The target is the DUF6898 domain-containing protein from Hirschia, and the binder is a 72-residue minibinder.

Target sequence: MSKTGQIYLEFARVGNAMEVRAIDALDGLEVSFMAPVNTPEAEITLISRQKLAYVRKRQAENRAKQEAQEAAKKPDNRRGIIV

Starting binder sequence: ELEFDSLEEAASFFEAVAEEALDDESALDEIAEEFFSDDEPEIRYRGGTIPFPDKEDFRREMRIFVEAFRNR

Co-folded model of the target and the binder:
Amino acid sequence: MSKTGQIYLEFARVGNAMEVRAIDALDGLEVSFMAPVNTPEAEITLISRQKLAYVRKRQAENRAKQEAQEAAKKPDNRRGIIV
Amino acid sequence: ELEFDSLEEAASFFEAVAEEALDDESALDEIAEEFFSDDEPEIRYRGGTIPFPDKEDFRREMRIFVEAFRNR
């Protein structure tokens, strides 16, 4: 009952391959990947969750990097406030 | 770094790579070096982007195709 973190899977077949679009129900984050049409659904789900986690982590790292760059770029005082 | 105009072209790339690797899996290493310059490869096409954490992850996913093609 309390479990969340559903993903939606959409499939588009292209020959012997399929495009899998994985959408995180929580925030609508979407990734895509290609898999053979005979790939077990459990493996599809595993890959989907791994790619969503990777992209989510990458987005968080990019925000942190951008904030660090702005902090280093904007201040005229190089000593910055360090806790 | 790889960009295609359509899903069909991206799918053709995966199939072509898998067919080449059926005979020689070292082809996966050569393709990864040729088409991806950084640690975080991406394949883009109209309608989607396929991210990979690194070239090794790309090779692992291609081996899934190689195995499927070998057994088709």
């Amino acid at each position: 009952m309390s479990k969340t973190g559903q993903i939606y899977l959409e499939f588009a077949r292209v020959g012997n391959a399929m495009e899998v679009r994985a959408i995180d129900a929580l925030d609508g984050l979407e990734v895509s990947f290609m898999a053979p049409v005979n790939t077990p659904e459990a493996e599809i789900t595993l890959i989907s969750r791994q790619k969503l986690a990777y992209v989510r982590k990458r987005q968080a790292e990019n925000r942190a990097k951008q904030e660090a760059q702005e902090a280093a770029k904007k201040p005229d005082n190089r000593r910055g406030i360090i806790v | 770094e790889l960009e295609f105009d359509s899903l069909e072209e991206a799918a053709s790339f995966f199939e072509a790579v898998a067919e080449e690797a059926l005979d020689d899996e070292s082809a996966l290493d050569e393709i990864a070096e040729e088409f991806f310059s950084d640690d975080e490869p991406e394949i883009r096409y109209r309608g989607g982007t396929i991210p990979f954490p690194d070239k090794e992850d790309f090779r692992r996913e291609m081996r899934i195709f190689v195995e499927a093609f070998r057994n088709r």

Every structure, contact and binding outcome described here was computed by a structure prediction model; none was measured in a laboratory.

Trial 1 took the starting binder as the working design and made the mutations Y45I + F52W + R72D. Predicted affinity stayed about the same, so the working design was kept. In the binder's second strand, Y45 had hydrogen-bonded to target E19 and packed against it; I45 packed against target M34 instead. Nearby, binder R46 picked up a salt bridge with E19, which may have made up for the lost tyrosine contact. In a loop, W52 touched target K51 and Y54 as lightly as F52 had, and D72 gave up only a slight contact with target N16.

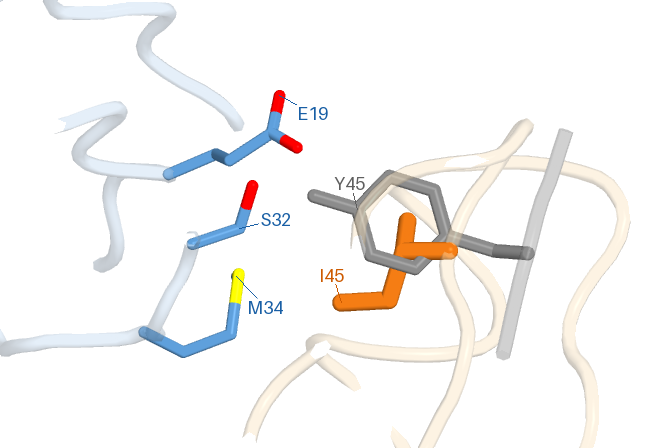
Y45I, with the old side chain in gray, the new one in orange and target residues E19, S32 and M34 in blue. Each close-up shows one of several predicted models, with close polar atoms joined by dashes; a bond that most other predictions lack is treated as absent in the text.

Trial 2 tested L7K + T49N + A68M on the same working design. Predicted affinity decreased, and the mutations were dropped. In the first helix, L7 had packed against target V14, E19 and M34. T49, in the third strand, had only grazed target S32, while A68, in the third helix, had rested on target P36. The model gave no reliable placement for the mutant, so its new contacts cannot be read. Nor can the decrease be assigned to any one of the three mutations.

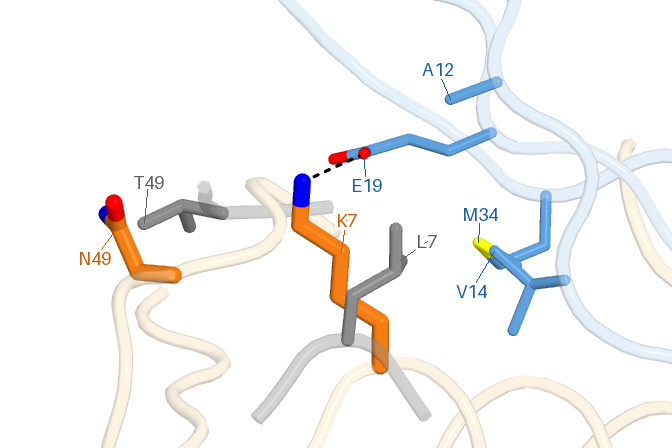
L7K and T49N, shown with target residues A12, V14, E19 and M34.

Trial 3 moved to the third strand with I50V + P51M. The result was a decrease in predicted affinity, and the working design did not change. I50 had packed against target S32 and F33; the smaller V50 made only light contact with S32 and K51. P51 had packed against target Y54 and V55, and M51 lost that packing while its backbone kept a hydrogen bond to K51. A new salt bridge between binder R46 and target E19 did not prevent the decrease. Lost packing across the pair is the likely reason, though the two shares cannot be separated.

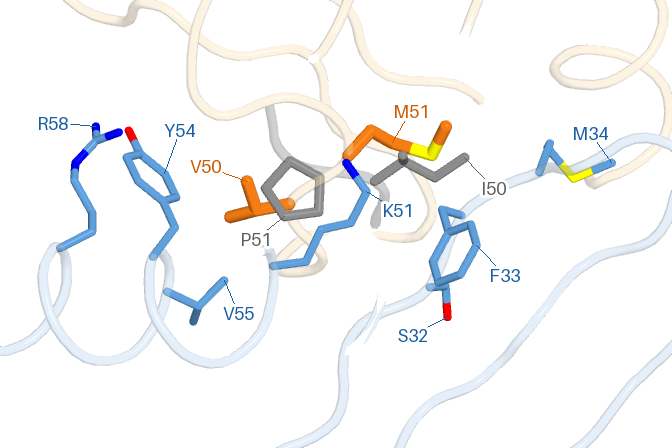
P51M and I50V, shown with target residues S32, F33, M34, K51, Y54, V55 and R58.

Trial 4 combined F14Y + I31A + P53E. Predicted affinity increased, and all three mutations were carried into the working design. On the first helix, Y14 packed against target M34 just as F14 had. Position 31, on the second helix, had no steady contact with the target before or after. In the loop at position 53, glutamate replaced proline and still packed against target Y54. The one new contact was a salt bridge between binder E40 and target R58, a pairing of opposite charges that may have helped. Which mutation mattered most is unknown.

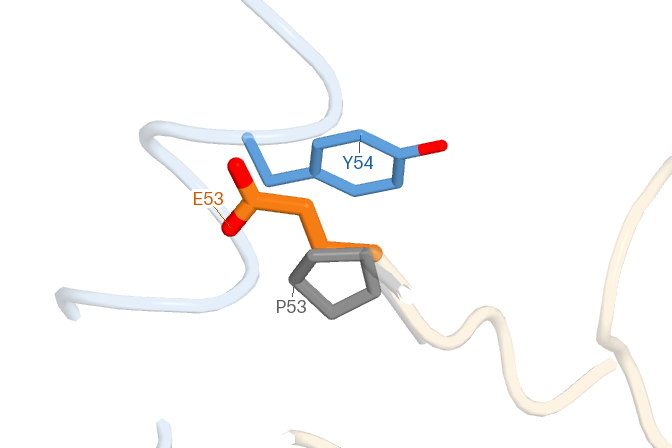
P53E, shown with target residue Y54.

Trial 5 made E15I + R46P + E61Q. Predicted affinity was essentially unchanged, and the working design stayed as it was. The clearest difference was on the third helix, where E61 had formed a salt bridge with target K51. The uncharged Q61 could not, and only brushed against I47 and K51. I15 lost slight contacts with target V14 and N16, and position 46 had no steady contact either way. The contacts do not show why losing a salt bridge cost so little here.

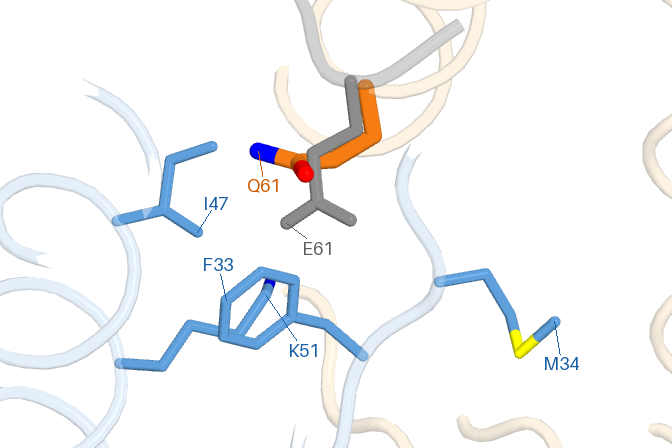
E61Q, shown with target residues F33, M34, I47 and K51.

Trial 6 introduced E15R + I50K + D57E. Predicted affinity decreased sharply, and the working design was retained. Before the change, I50 packed against target S32, F33 and M34, D57 on the third helix formed a salt bridge with target K51, and E15 made slight contact with V14 and N16. No dependable pose was predicted for the mutant. A plausible contributor is I50K, which would put a charge where an oily side chain had been packing, but the trial does not isolate it.

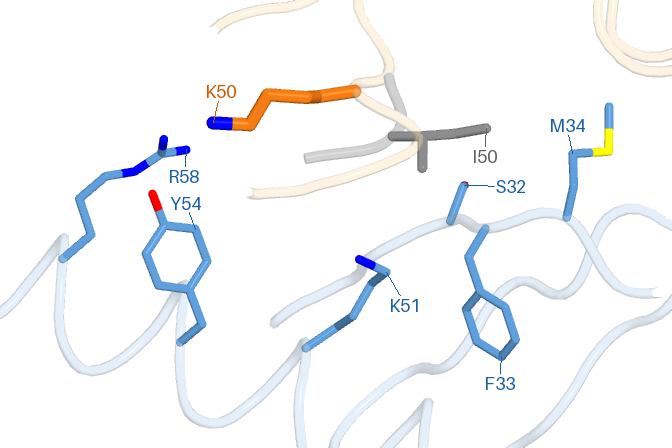
I50K, with the variant laid onto the earlier design's pose, shown with target residues S32, F33, M34, K51, Y54 and R58.

Trial 7 was a single mutation, A16S, on the first helix. Predicted affinity held level, and the mutation was not adopted. Neither alanine nor serine had a steady contact with the target. A small side chain was exchanged for another small one away from the interface, which fits the lack of effect.

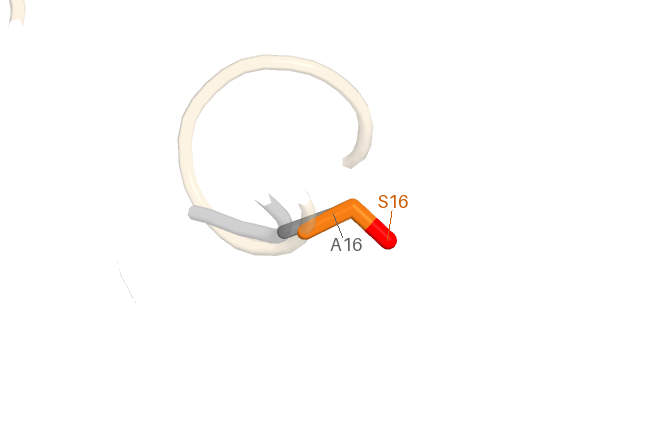
A16S, where no target residue is close enough to be drawn.

Trial 8 changed one residue near the start of the first helix: L7R. Predicted affinity increased, and R7 joined the working design. L7 had packed against target V14, E19 and M34. R7 kept the packing on V14 and E19, gave up M34, and added a salt bridge with E19. Other contacts appeared too: binder Y45 packed against M34, T49 formed a backbone-to-backbone hydrogen bond with S32, and P51 reached V31. Since this was a single mutation, the gain belongs to it, and the attraction between arginine and the acidic E19 is a likely reason.

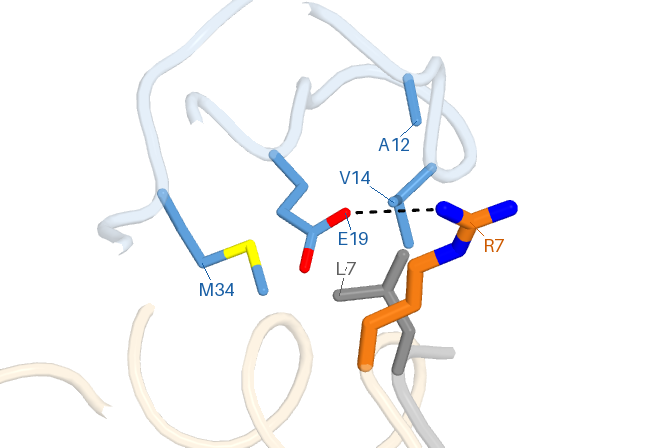
L7R, shown with target residues A12, V14, E19 and M34.

Trial 9 returned to the third helix with E61K alone. Predicted affinity decreased by a large margin, and E61 was kept. In the working design, E61 packed against target I47 and formed a salt bridge with K51. With K61, the model no longer offered a trustworthy pose. The mutation placed a positive charge opposite another positive charge, and that repulsion probably explains much of the decrease.

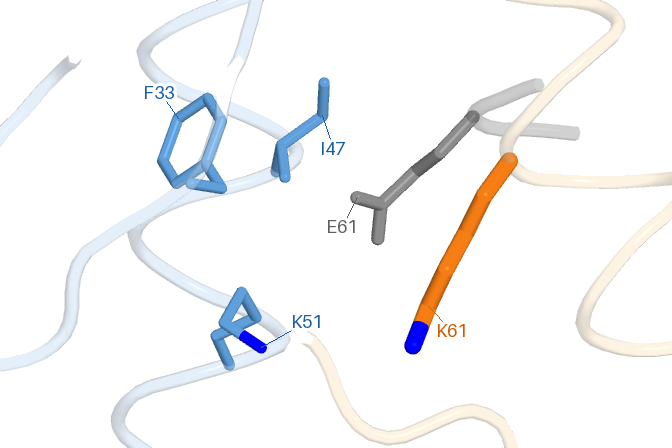
E61K, shown with target residues F33, I47 and K51.

Trial 10 joined T49V + P51L + I64L. Predicted affinity decreased, leaving the working design in place. V49 lost the backbone hydrogen bond with target S32 and merely touched it. P51 had packed against target V31, K51, Y54 and V55; L51 lost all of that packing, though its backbone still hydrogen-bonded to K51. On the third helix, L64 packed against target P36 and E43 as I64 had. Elsewhere, R7 stopped packing on E19, while the backbone of binder G47 gained a hydrogen bond to target R21. The losses in the third strand seem the likelier cause, since position 64 kept its contacts.

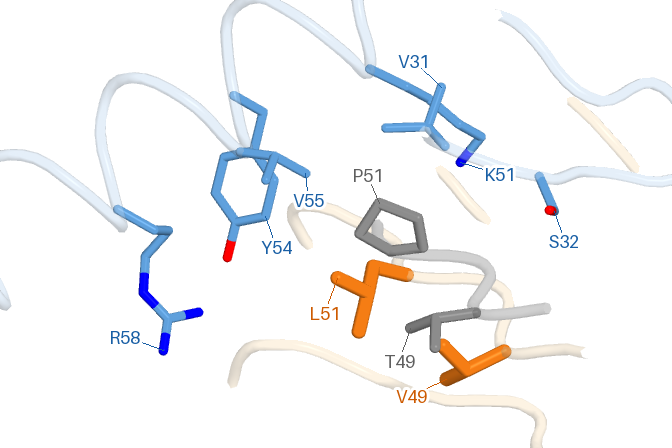
P51L and T49V, shown with target residues V31, S32, K51, Y54, V55 and R58.

Trial 11 made E42R + F52Q + F65Y. The outcome was a large decrease in predicted affinity, and none of the mutations was kept. E42, in the second strand, had formed a salt bridge with target R58. F65, on the third helix, had packed against target A17, M34, A35 and P36, while F52 only skimmed K51 and Y54. The mutant had no pose that could be relied on. E42R would set arginine against arginine, a plausible source of trouble, but the other two mutations may share the blame.

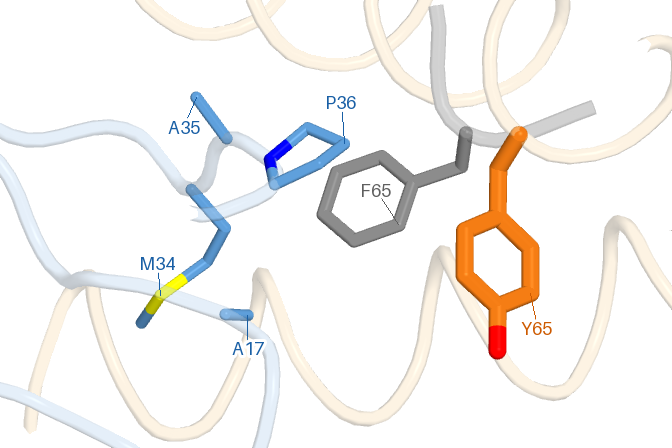
F65Y, with the variant laid onto the earlier design's pose, shown with target residues A17, M34, A35 and P36.

Trial 12 tried R7W + E61Q + F65I. Predicted affinity decreased greatly, and the working design stood. The binder's predicted position on the target shifted. W7 exchanged the salt bridge with target E19 for a hydrogen bond, lost V14 and packed against M34. Q61 left I47 and K51, its side chain now hydrogen-bonding to the backbone of M34. I65 kept only M34 of the four target residues F65 had packed against. Binder E8 and A11 also lost contacts, Y45 and I64 gained some, and R46 came close to the like-charged target R21. The smaller, non-aromatic side chain at 65 may have weakened the packing, but with three mutations and a shifted pose this remains uncertain.

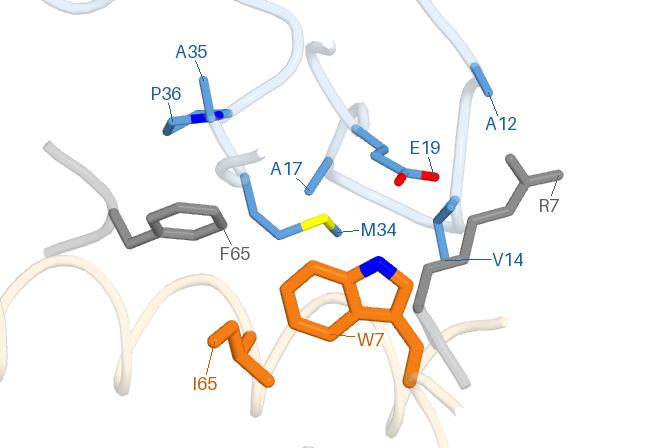
R7W and F65I, shown with target residues A12, V14, A17, E19, M34, A35 and P36.

Trial 13 paired F35L + I64L. Predicted affinity decreased, and the working design was unchanged. Position 35, on the second helix, had no steady contact with the target in either version. L64 still packed against target P36 but no longer against E43. That small loss is the only contact change at the mutated positions, and it does not clearly explain the outcome.

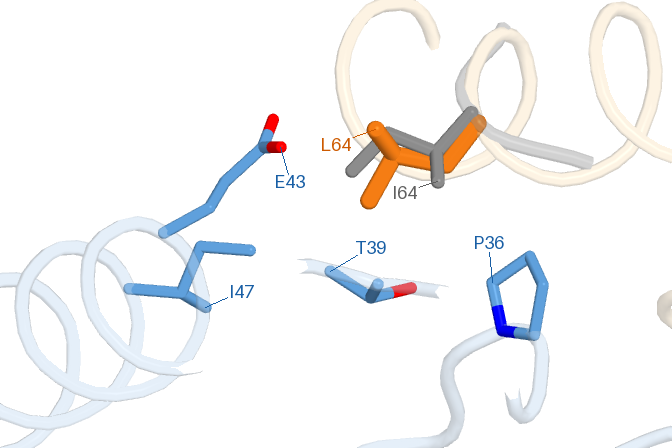
I64L, shown with target residues P36, T39, E43 and I47.

Trial 14 paired I64L + R72Q. Predicted affinity increased, and both mutations entered the working design. L64 again kept P36 and lost E43, exactly as in trial 13, while position 72, at the end of the chain, had no steady contact before or after. The contacts therefore do not explain the gain. Comparing the two trials suggests that L64 is tolerated and that the partner mutation, F35L or R72Q, made the difference, perhaps through the binder itself.

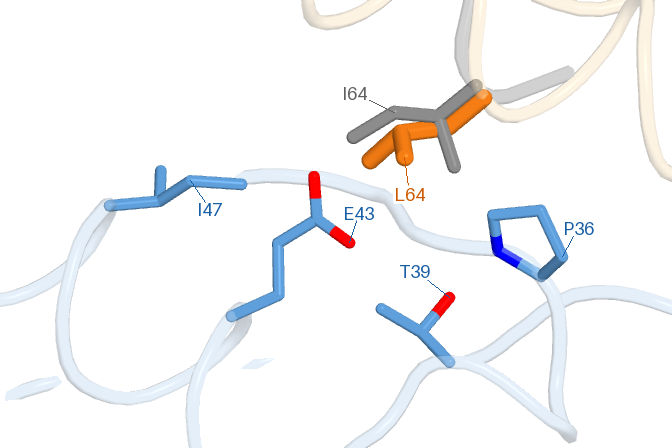
I64L, made here alongside R72Q, shown with target residues P36, T39, E43 and I47.

Trial 15 tested E15I + E61Q. Predicted affinity decreased, and neither mutation was adopted. Q61 hydrogen-bonded to target K51 but lost the salt bridge and the packing on I47. I15 lost light contacts with target N16 and A17, and binder D57 gained a salt bridge with K51. An uncharged side chain facing a lysine is a reasonable explanation, but a tentative one: the same two mutations, together with R46P, made no difference to the earlier working design in trial 5.

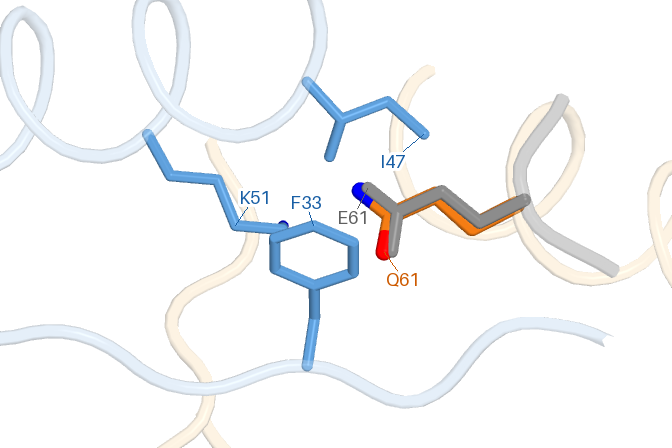
E61Q, shown with target residues F33, I47 and K51.

Trial 16 repeated T49V + P51L, now with L64 already in the working design. Predicted affinity decreased by a wide margin, so T49 and P51 stayed. V49 again lost the backbone hydrogen bond with target S32, and L51 again lost its packing on V31, K51, Y54 and V55 while keeping the backbone hydrogen bond to K51. Binder E40 gained packing on Y54, and D57 a salt bridge with K51, without rescuing the design. The pair is thus unfavorable without a third mutation, probably through lost packing at 51, though V49 may contribute.

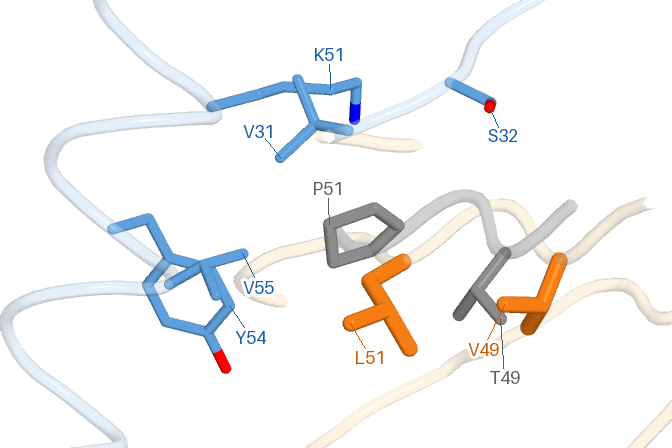
P51L and T49V, shown with target residues V31, S32, K51, Y54 and V55.

Trial 17 made R7M + Y45H + R60K. Predicted affinity decreased heavily, and the working design was kept. M7 packed against target V14, E19 and M34 but had no charge to pair with E19. H45 barely met E19, where Y45 had hydrogen-bonded to it and packed against both E19 and M34. K60, on the third helix, lost R60's hydrogen bond to target Q50. Contacts at binder A11, T49 and P51 were lost as well, while D57 gained a salt bridge with K51. Weaker engagement of the acidic E19 is a likely factor, shared between positions 7 and 45.

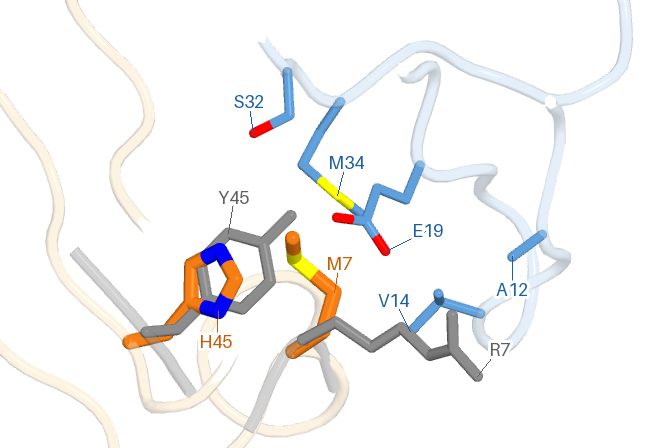
R7M and Y45H, shown with target residues A12, V14, E19, S32 and M34.

Trial 18 changed L22V on the first helix. Predicted affinity did not move appreciably, and L22 was kept. Neither side chain had a steady contact with the target. Binder E53 gained a salt bridge with target K57, yet this brought no visible benefit. One oily side chain had replaced another away from the interface, which fits the small effect.

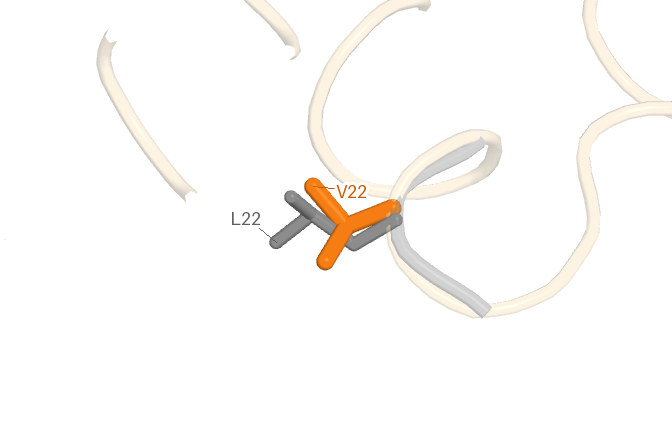
L22V, where no target residue is close enough to be drawn.

The best design overall was therefore the working design from trial 14, which carries L7R + F14Y + I31A + P53E + I64L + R72Q. Its predicted affinity was far higher than that of the starting binder.

Final binder sequence: ELEFDSREEAASFYEAVAEEALDDESALDEAAEEFFSDDEPEIRYRGGTIPFEDKEDFRREMRLFVEAFRNQ

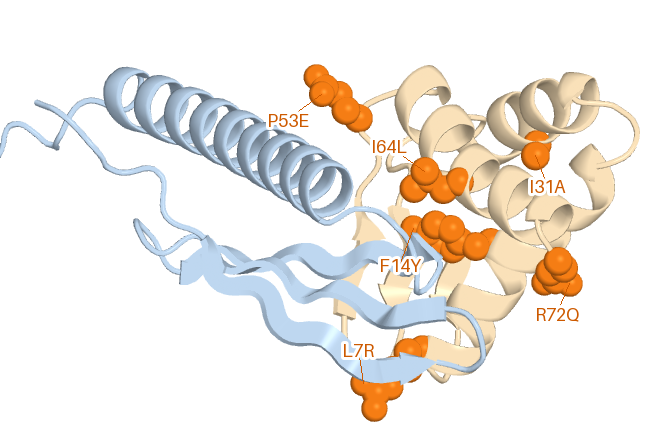
The whole final complex, with the target in pale blue, the binder in pale orange and the side chains that differ from the start as orange spheres.

What the predictions favor for this target is a binder that matches its charges around an oily center. Position 7 is best served by arginine, which pairs with target E19 while packing on V14; the gain over leucine came from a single mutation. Lysine there was tried only in company, so it remains unsettled. Position 61 calls for an acid facing target K51. Lysine alone was strongly unfavorable, while glutamine was neutral in one combination and part of a decrease in two others. Glutamate at 42 suits target R58, though its reversal to arginine was never tested by itself.

The oily contacts center on target M34 and its neighbors. Isoleucine at 50 and phenylalanine at 65 fill this region, and every combination that replaced either one lowered predicted affinity. Proline at 51 packs near Y54 and V55, and both methionine and leucine lost that packing. Threonine at 49 adds a backbone hydrogen bond to S32, but its own importance was not isolated. Position 64 accepts leucine against P36, and position 14 accepts tyrosine against M34. Tyrosine at 45 serves both E19 and M34; isoleucine was tolerated there in one combination, while histidine appeared in a poor one.

The patterns to avoid are a positive charge facing K51 or, more tentatively, R58, and a charged side chain in the oily strand contact at 50. Positions with no target contact still deserve care: A16S and L22V changed little, but the partners of I64L seemed to matter without touching the target at all.